# Fitting a nanobody to a DksA/TraR zinc finger protein

One glutamate stands out on this target: it projects from a helix and meets both a charged arginine and an aromatic ring of the starting nanobody. The target is a DksA/TraR C4-type zinc finger domain-containing protein from candidate phyla bacteria. All structures and binding effects here are computed estimates, untested by experiment.

Target sequence: MNTKQYQQALEDEQHIVVAELRTLGVENPENPGDWITTSSGVNEADENVVADRTEDWAARRATLALLETRYKNIIRALNKIEAGTYGTCEICNNAIETARLDANPAARTCKTHLEAEGELEN

Starting nanobody: QVQLVESGGGLAQAGGSLRLSCAASGRTSSLNVMAWFRQPPGKEREFVAAGRRRSGATYYADSVKGRFTISRDNAKNTVYLQMNSLKPEDTAVYYCAAAMFAHDFGPSSFAYWGQGTQVTVSS

That glutamate is the target's Glu13, on a helix that also presents Asp12, Ile16, Val17 and Glu20. The site extends to Leu67, Arg70 and the stretch around Arg100 to Pro105. Each candidate is compared with the template, the best design so far. Changes always refer to the binder, numbered sequentially rather than by an antibody scheme.

## CDR3, CDR2 and the helical face

Problem: Evaluate G106S with S109D: is the predicted binder better, worse or equivalent?

Solution: Far worse. Neither CDR3 position holds a steady target contact in the template, yet the candidate has no reliable pose. Contacts do not explain this; lost glycine flexibility or added charge might disturb the loop.

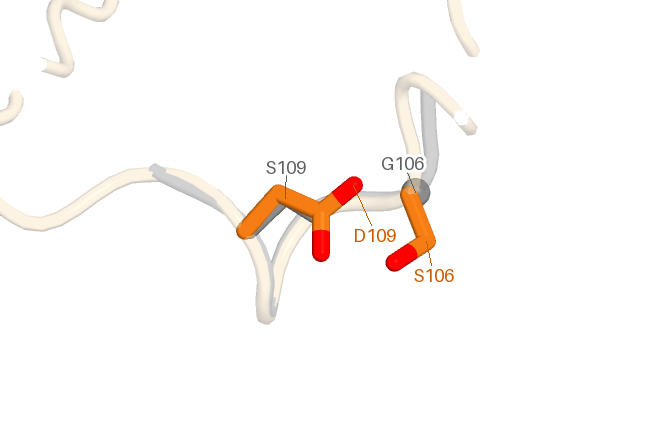
G106S and S109D overlaid on the template's pose, with old side chains gray, new ones orange and no target residue (blue in later views) near enough to draw. Here and below, any dashes link polar atoms that lie close in one sampled model; the text follows the consensus of the predictions, so the two can differ.

Problem: Do R52K and F101A weaken the modelled interaction?

Solution: Yes, greatly, leaving no dependable pose. In CDR2, Arg52 forms a salt bridge with target Glu13, lies against Ala9 and hydrogen-bonds to the backbone of Asp102 and Ala103. In CDR3, Phe101 nestles among target Glu13, Val17, Leu67 and Arg70. Lysine keeps the charge without arginine's branched hydrogen-bonding tip, and alanine removes the ring. Either loss could be responsible.

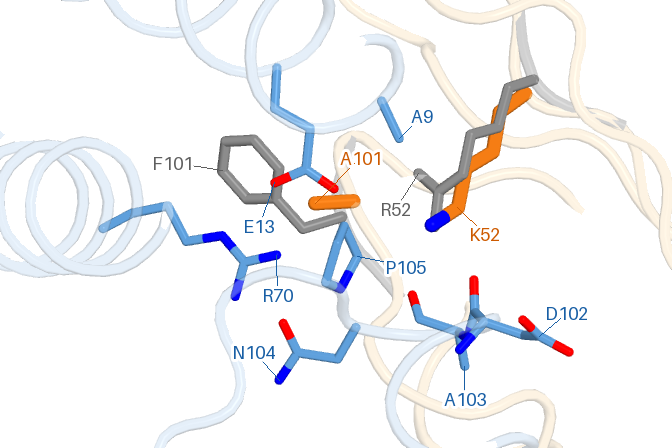
R52K and F101A overlaid on the template's pose near target Glu13, Arg70, Asp102 and Ala103.

Problem: Consider F101V with F105I. Do they raise, lower or preserve predicted binding?

Solution: They lower it sharply, and the placement becomes uncertain. The binder's Phe105 normally rests on target Asp102 and Ala103. Both replacements stay hydrophobic, but short, branched side chains probably cannot cover what the two CDR3 rings do.

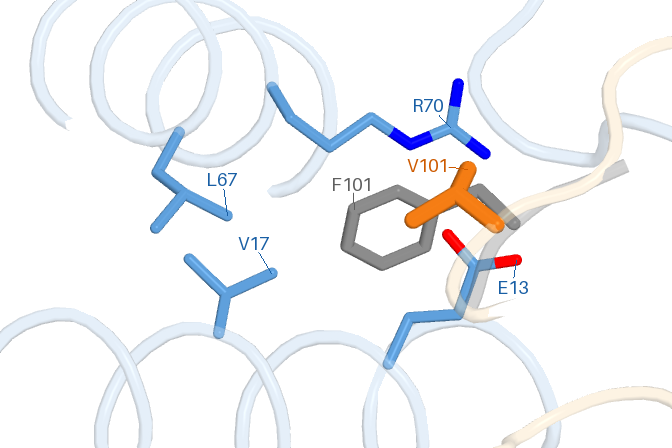
F101V overlaid on the template's pose beside target Glu13, Val17, Leu67 and Arg70.

Problem: Give a verdict on R52W with D104E: tighter, looser or the same predicted binding?

Solution: Much looser, without a credible pose. Tryptophan cannot reproduce Arg52's salt bridge to target Glu13. The binder's Asp104 only grazes target Ala103, so the arginine's loss is the likelier cause, though it is not isolated.

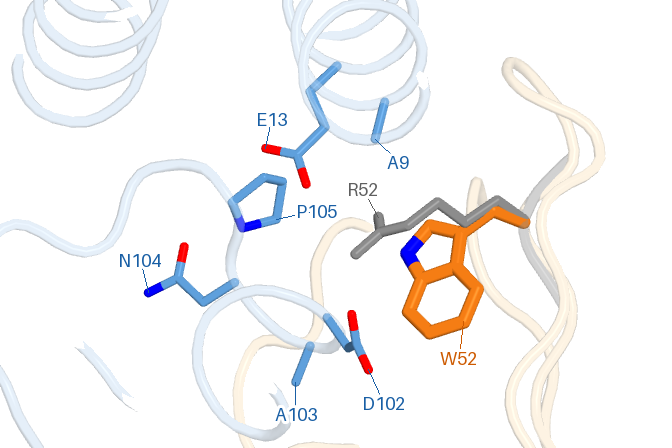
R52W overlaid on the template's pose near target Ala9, Glu13, Asp102 and Ala103.

Problem: Is the R54H, F105L candidate predicted to bind worse than the template?

Solution: Yes, far worse, and it finds no settled position. CDR2's Arg54 lies against target Asp12 and His15, with a salt bridge to the first and a hydrogen bond to the second. Histidine is shorter and mostly neutral, while leucine removes the flat face covering target Asp102 and Ala103. The effects cannot be separated.

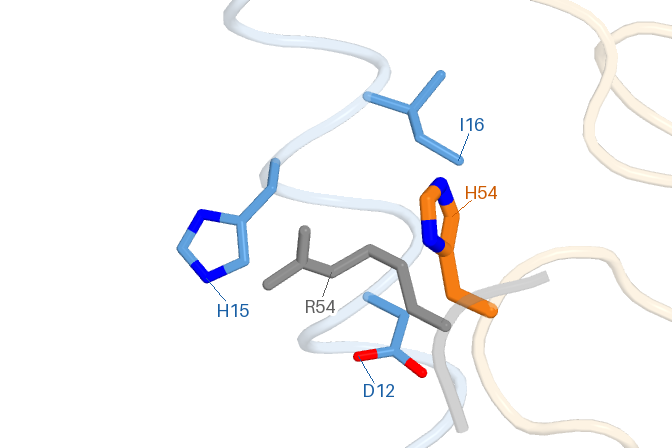
R54H beside target Asp12, His15 and Ile16.

Problem: Would S30M with F105Y make any difference to expected binding?

Solution: Yes, it is much weaker, with no trustworthy pose. CDR1's Ser30 sits against target Glu20, where methionine may be too bulky. Tyrosine keeps Phe105's ring but adds a hydroxyl that may not fit beside target Asp102 and Ala103.

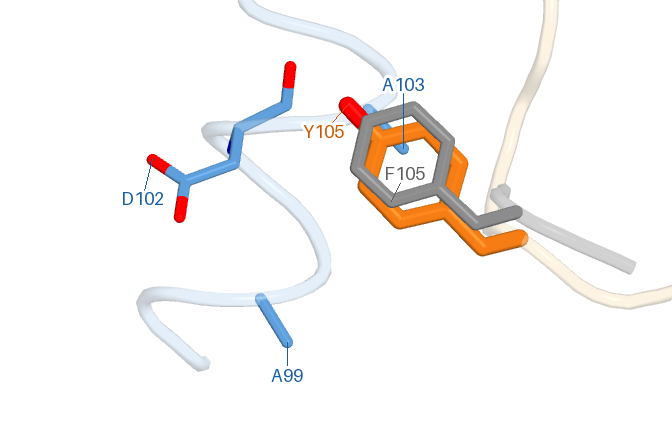
F105Y beside target Ala99, Asp102 and Ala103.

## Around the target's Arg100 and Asn104

Problem: Evaluate R54Y with H103Y: a better, worse or equivalent binder in the model?

Solution: Far worse, and no convincing pose emerges. Tyr54 gives up the charge pairing with target Asp12. CDR3's His103 only brushes target Arg100, Ala103 and Asn104, and a larger ring may crowd that spot.

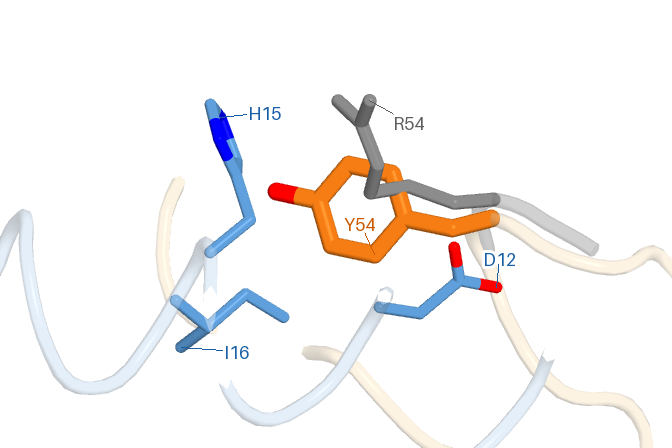
R54Y overlaid on the template's pose near target Asp12, His15 and Ile16.

Problem: Do H103E and G106S weaken the predicted interaction?

Solution: No, it tightens greatly, and this candidate becomes the template. Where histidine made only glancing contact, Glu103 forms salt bridges with target Arg70 and Arg100, hydrogen-bonds to Asn104 and leans on Leu114. The arginines plausibly outweigh repulsion from nearby target Glu117. Ser106 makes no steady contact, so glutamate is the likelier contributor, though the two arrive together. Serine's presence here also casts suspicion on S109D in the first candidate.

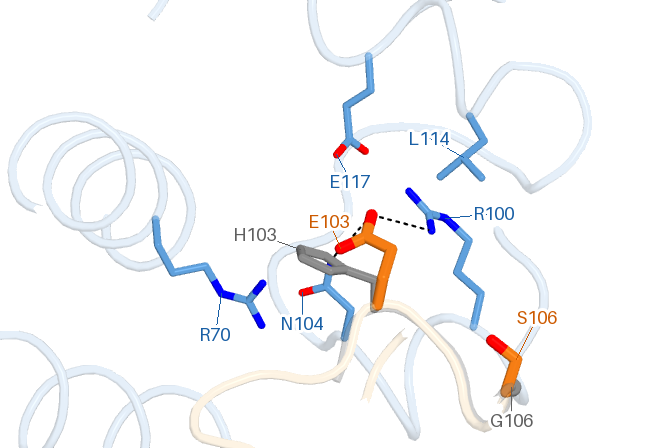
H103E and G106S with target Arg70, Arg100, Asn104, Leu114 and Glu117.

## The target's Glu13 and its neighbors

Problem: Consider N32L with F101I. Is predicted binding raised, lowered or preserved?

Solution: Lowered steeply, with no reliable placement. In this template, CDR1's Asn32 hydrogen-bonds to target Glu13 and touches Ile16. Leucine cannot make that bond, and isoleucine probably fills Phe101's space beside target Val17 and Leu67 poorly.

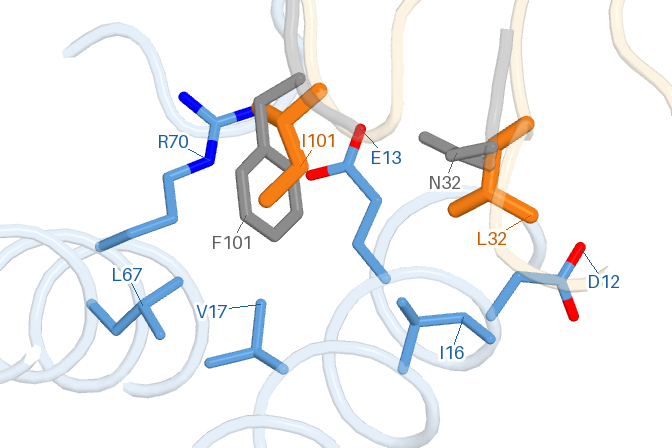
N32L and F101I near target Glu13, Ile16, Val17, Leu67 and Arg70.

Problem: Give a verdict on N32D with A102L: is modelled binding tighter, looser or the same?

Solution: Looser. Asp32 loses Asn32's contacts, perhaps repelled by target Glu13. In CDR3, Leu102 presses on target Ala103, which alanine only skimmed. The pose shifts: the binder's Asp104 reaches target Leu114, but Arg52 loses target Ala9 and its Glu13 salt bridge. The new packing apparently does not compensate.

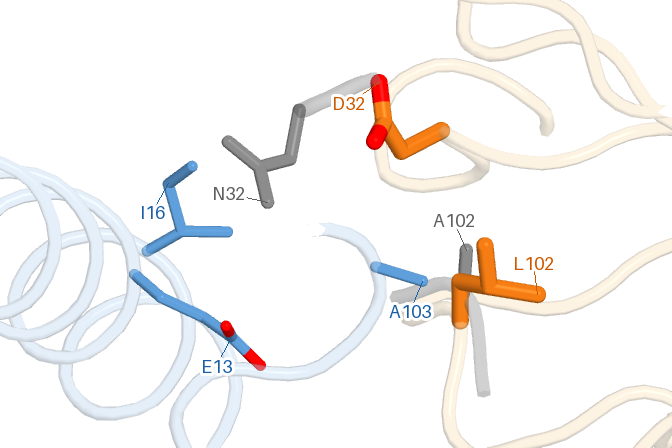
N32D and A102L with target Glu13, Ile16 and Ala103.

## The heart of CDR3 and the tip of CDR2

Problem: Is the M100L, E103P candidate a worse predicted binder than the template?

Solution: Yes, by a wide margin, and its pose is unresolved. The binder's Met100 lies across target Ile16 and Glu20, a fit that branched leucine may not match. Proline removes the charge facing target Arg70 and Arg100 and constrains the backbone.

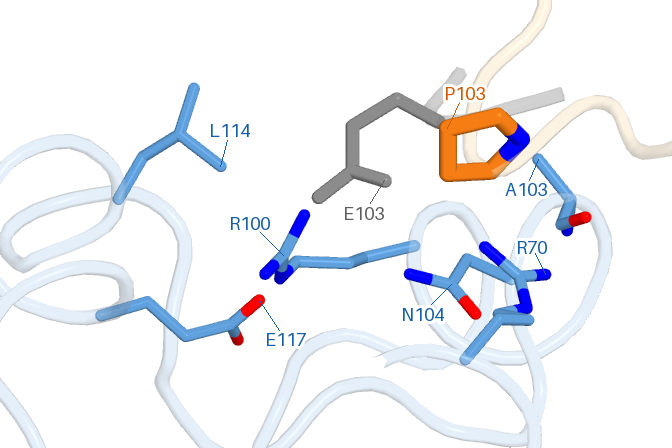
E103P overlaid on the template's pose near target Arg70, Arg100 and Asn104.

Problem: Would R53Y with F101S bind any differently in the model?

Solution: Yes, far more weakly, with no dependable pose. CDR2's Arg53 has only a slight contact with target Ile16. Small, polar serine would leave Phe101's place by target Val17 and Leu67 largely empty, which seems the more probable cause.

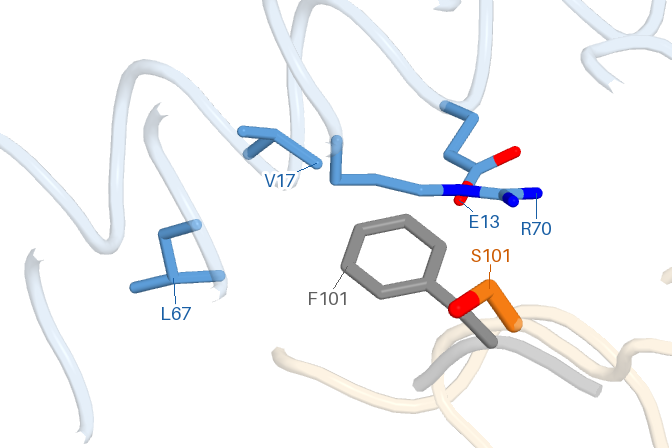
F101S beside target Glu13, Val17, Leu67 and Arg70.

Problem: Evaluate A102N with E103Q: better, worse or equivalent predicted binding?

Solution: Far worse, and the binder cannot be placed with confidence. Glutamine keeps glutamate's shape but cannot form salt bridges with target Arg70 and Arg100, suggesting that charge matters. However, Asn102 also adds polar bulk where alanine lightly touches target Arg70, Ala103 and Asn104.

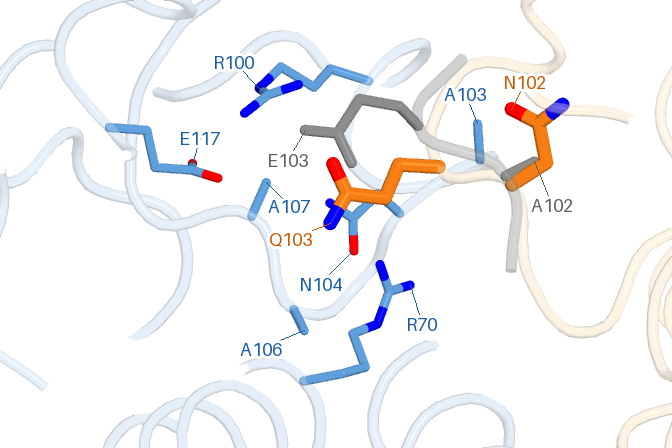
A102N and E103Q overlaid on the template's pose near target Arg70, Arg100, Ala103 and Asn104.

Problem: Do R54A and A102P weaken the computed interaction?

Solution: No, it tightens markedly, and this candidate becomes the template. Ala54 still touches target Asp12, but the salt bridge and His15 contact disappear, as does Ser55's backbone hydrogen bond to Asp12. Pro102 remains in light contact with target Ala103 and Asn104. Elsewhere, the binder's Ser29 gains a hydrogen bond to target Glu20, and Phe101 reaches Ile16. Proline may stiffen CDR3, or the smaller Ala54 may let the binder settle; neither is tested alone.

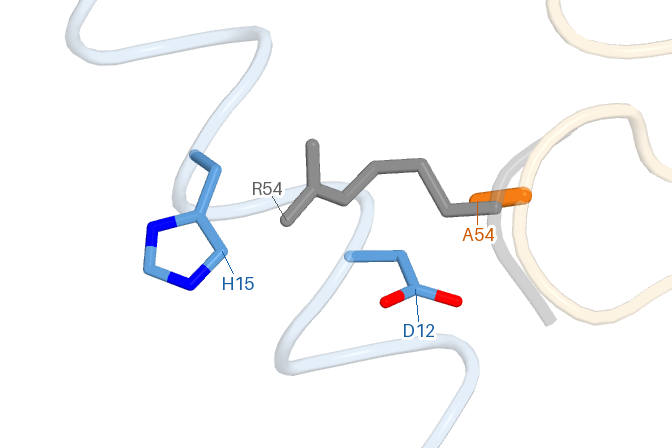
R54A beside target Asp12 and His15.

## Along the helix toward the target's Glu20

Problem: Consider F101H with F105W. Do they raise, lower or preserve expected binding?

Solution: They lower it greatly. His101 hydrogen-bonds to target Glu13 and Arg70 but loses Ile16 and Val17, and Arg52's salt bridge to Glu13 disappears. Trp105 touches the same target residues as Phe105. New polar bonds seem a poor exchange for hydrophobic packing here, although tryptophan may share the blame.

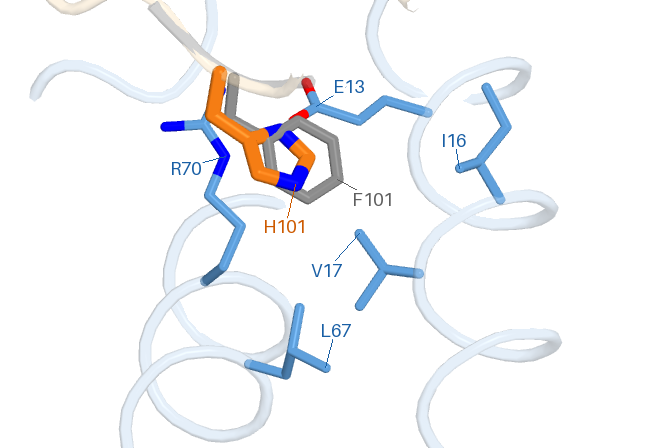
F101H among target Glu13, Ile16, Val17, Leu67 and Arg70.

Problem: Give a verdict on R52M with M100I: tighter, looser or unchanged in the model?

Solution: Much looser. Met52 merely rests on target Ala103, without arginine's salt bridge or backbone hydrogen bonds. Ile100 loses the hold on target Ile16 and Glu20. The pose shifts, and CDR1's Arg27 and Ser29 also release Glu20, suggesting that these contacts support one another.

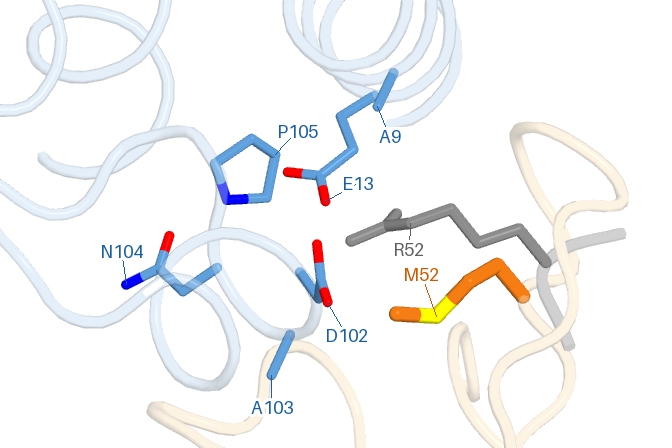
R52M near target Ala9, Glu13, Asp102 and Ala103.

Problem: Is the S55H, F101Y candidate predicted to bind worse than the template?

Solution: Yes, worse. CDR2's His55 hydrogen-bonds to target Gln8 and Asp12, which serine only grazed. Tyr101 keeps most of phenylalanine's contacts but loses target Ile16. Although Asn32 regains its bond to target Glu13, Ser29 and Met100 lose Glu20. Gains at one end of the helix may come at the other end's expense.

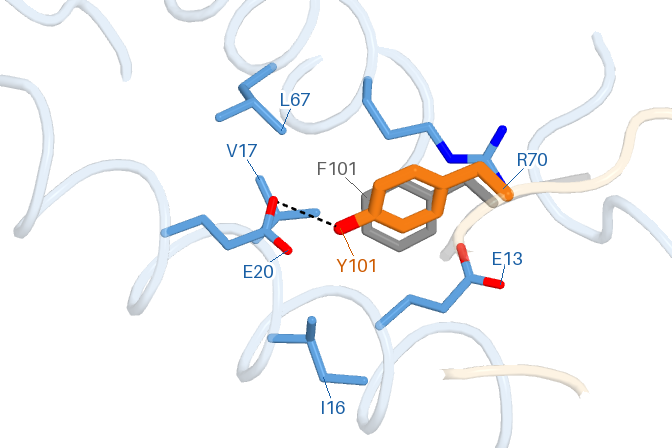
F101Y with target Glu13, Ile16, Val17, Glu20, Leu67 and Arg70.

Problem: Would N32F with D104K alter predicted binding?

Solution: Yes, it is much weaker. Phe32 keeps target Ile16 and extends to Glu20, while Lys104 settles against target Leu114, which aspartate only brushed. Yet the binder's Arg27 and Ser29 lose their bonds to target Glu20. The ring may displace these polar partners, and the charge reversal may also be costly near the target's arginines.

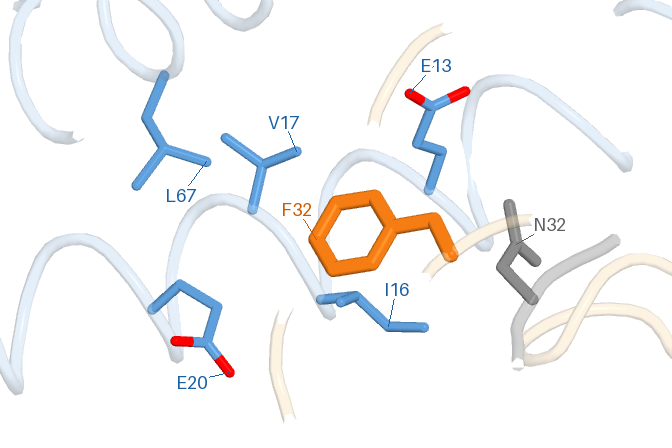
N32F near target Glu13, Ile16, Val17, Glu20 and Leu67.

## What this target wants

The best design carries R54A, A102P, H103E and G106S. It is predicted to bind far better than the start, with a confidently modelled interface.

Final nanobody: QVQLVESGGGLAQAGGSLRLSCAASGRTSSLNVMAWFRQPPGKEREFVAAGRRASGATYYADSVKGRFTISRDNAKNTVYLQMNSLKPEDTAVYYCAAAMFPEDFSPSSFAYWGQGTQVTVSS

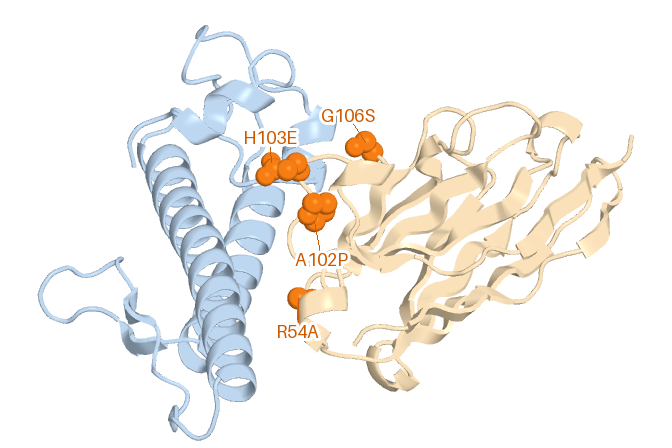
The final complex, with the target pale blue, the binder pale orange and the side chains that differ from the start as orange spheres.

Because changes come in pairs, preferences at single positions are inferences. The predictions favor a hydrophobic center in the binder's CDR3: Phe101 against target Glu13, Ile16, Val17 and Arg70, Met100 across target Ile16 and Glu20, and Phe105 over target Asp102 and Ala103.

Around that center, they favor complementary charges. The binder's Arg52 links target Glu13 to the backbone of Asp102 and Ala103. Its Glu103 pairs with target Arg100 and hydrogen-bonds to Asn104, while Arg27 and Ser29 hold target Glu20. The binder's Ala54 and Pro102 work well together, so a salt bridge to target Asp12 appears dispensable.

The predictions argue against smaller or more polar replacements for the binder's Phe101, substitutes for Arg52, Met100 or Phe105, loss of the charge at Glu103, and acidic or large hydrophobic side chains in place of Asn32. Above all, they disfavor new contacts that cost the binder its grip on target Glu13, Ile16 or Glu20.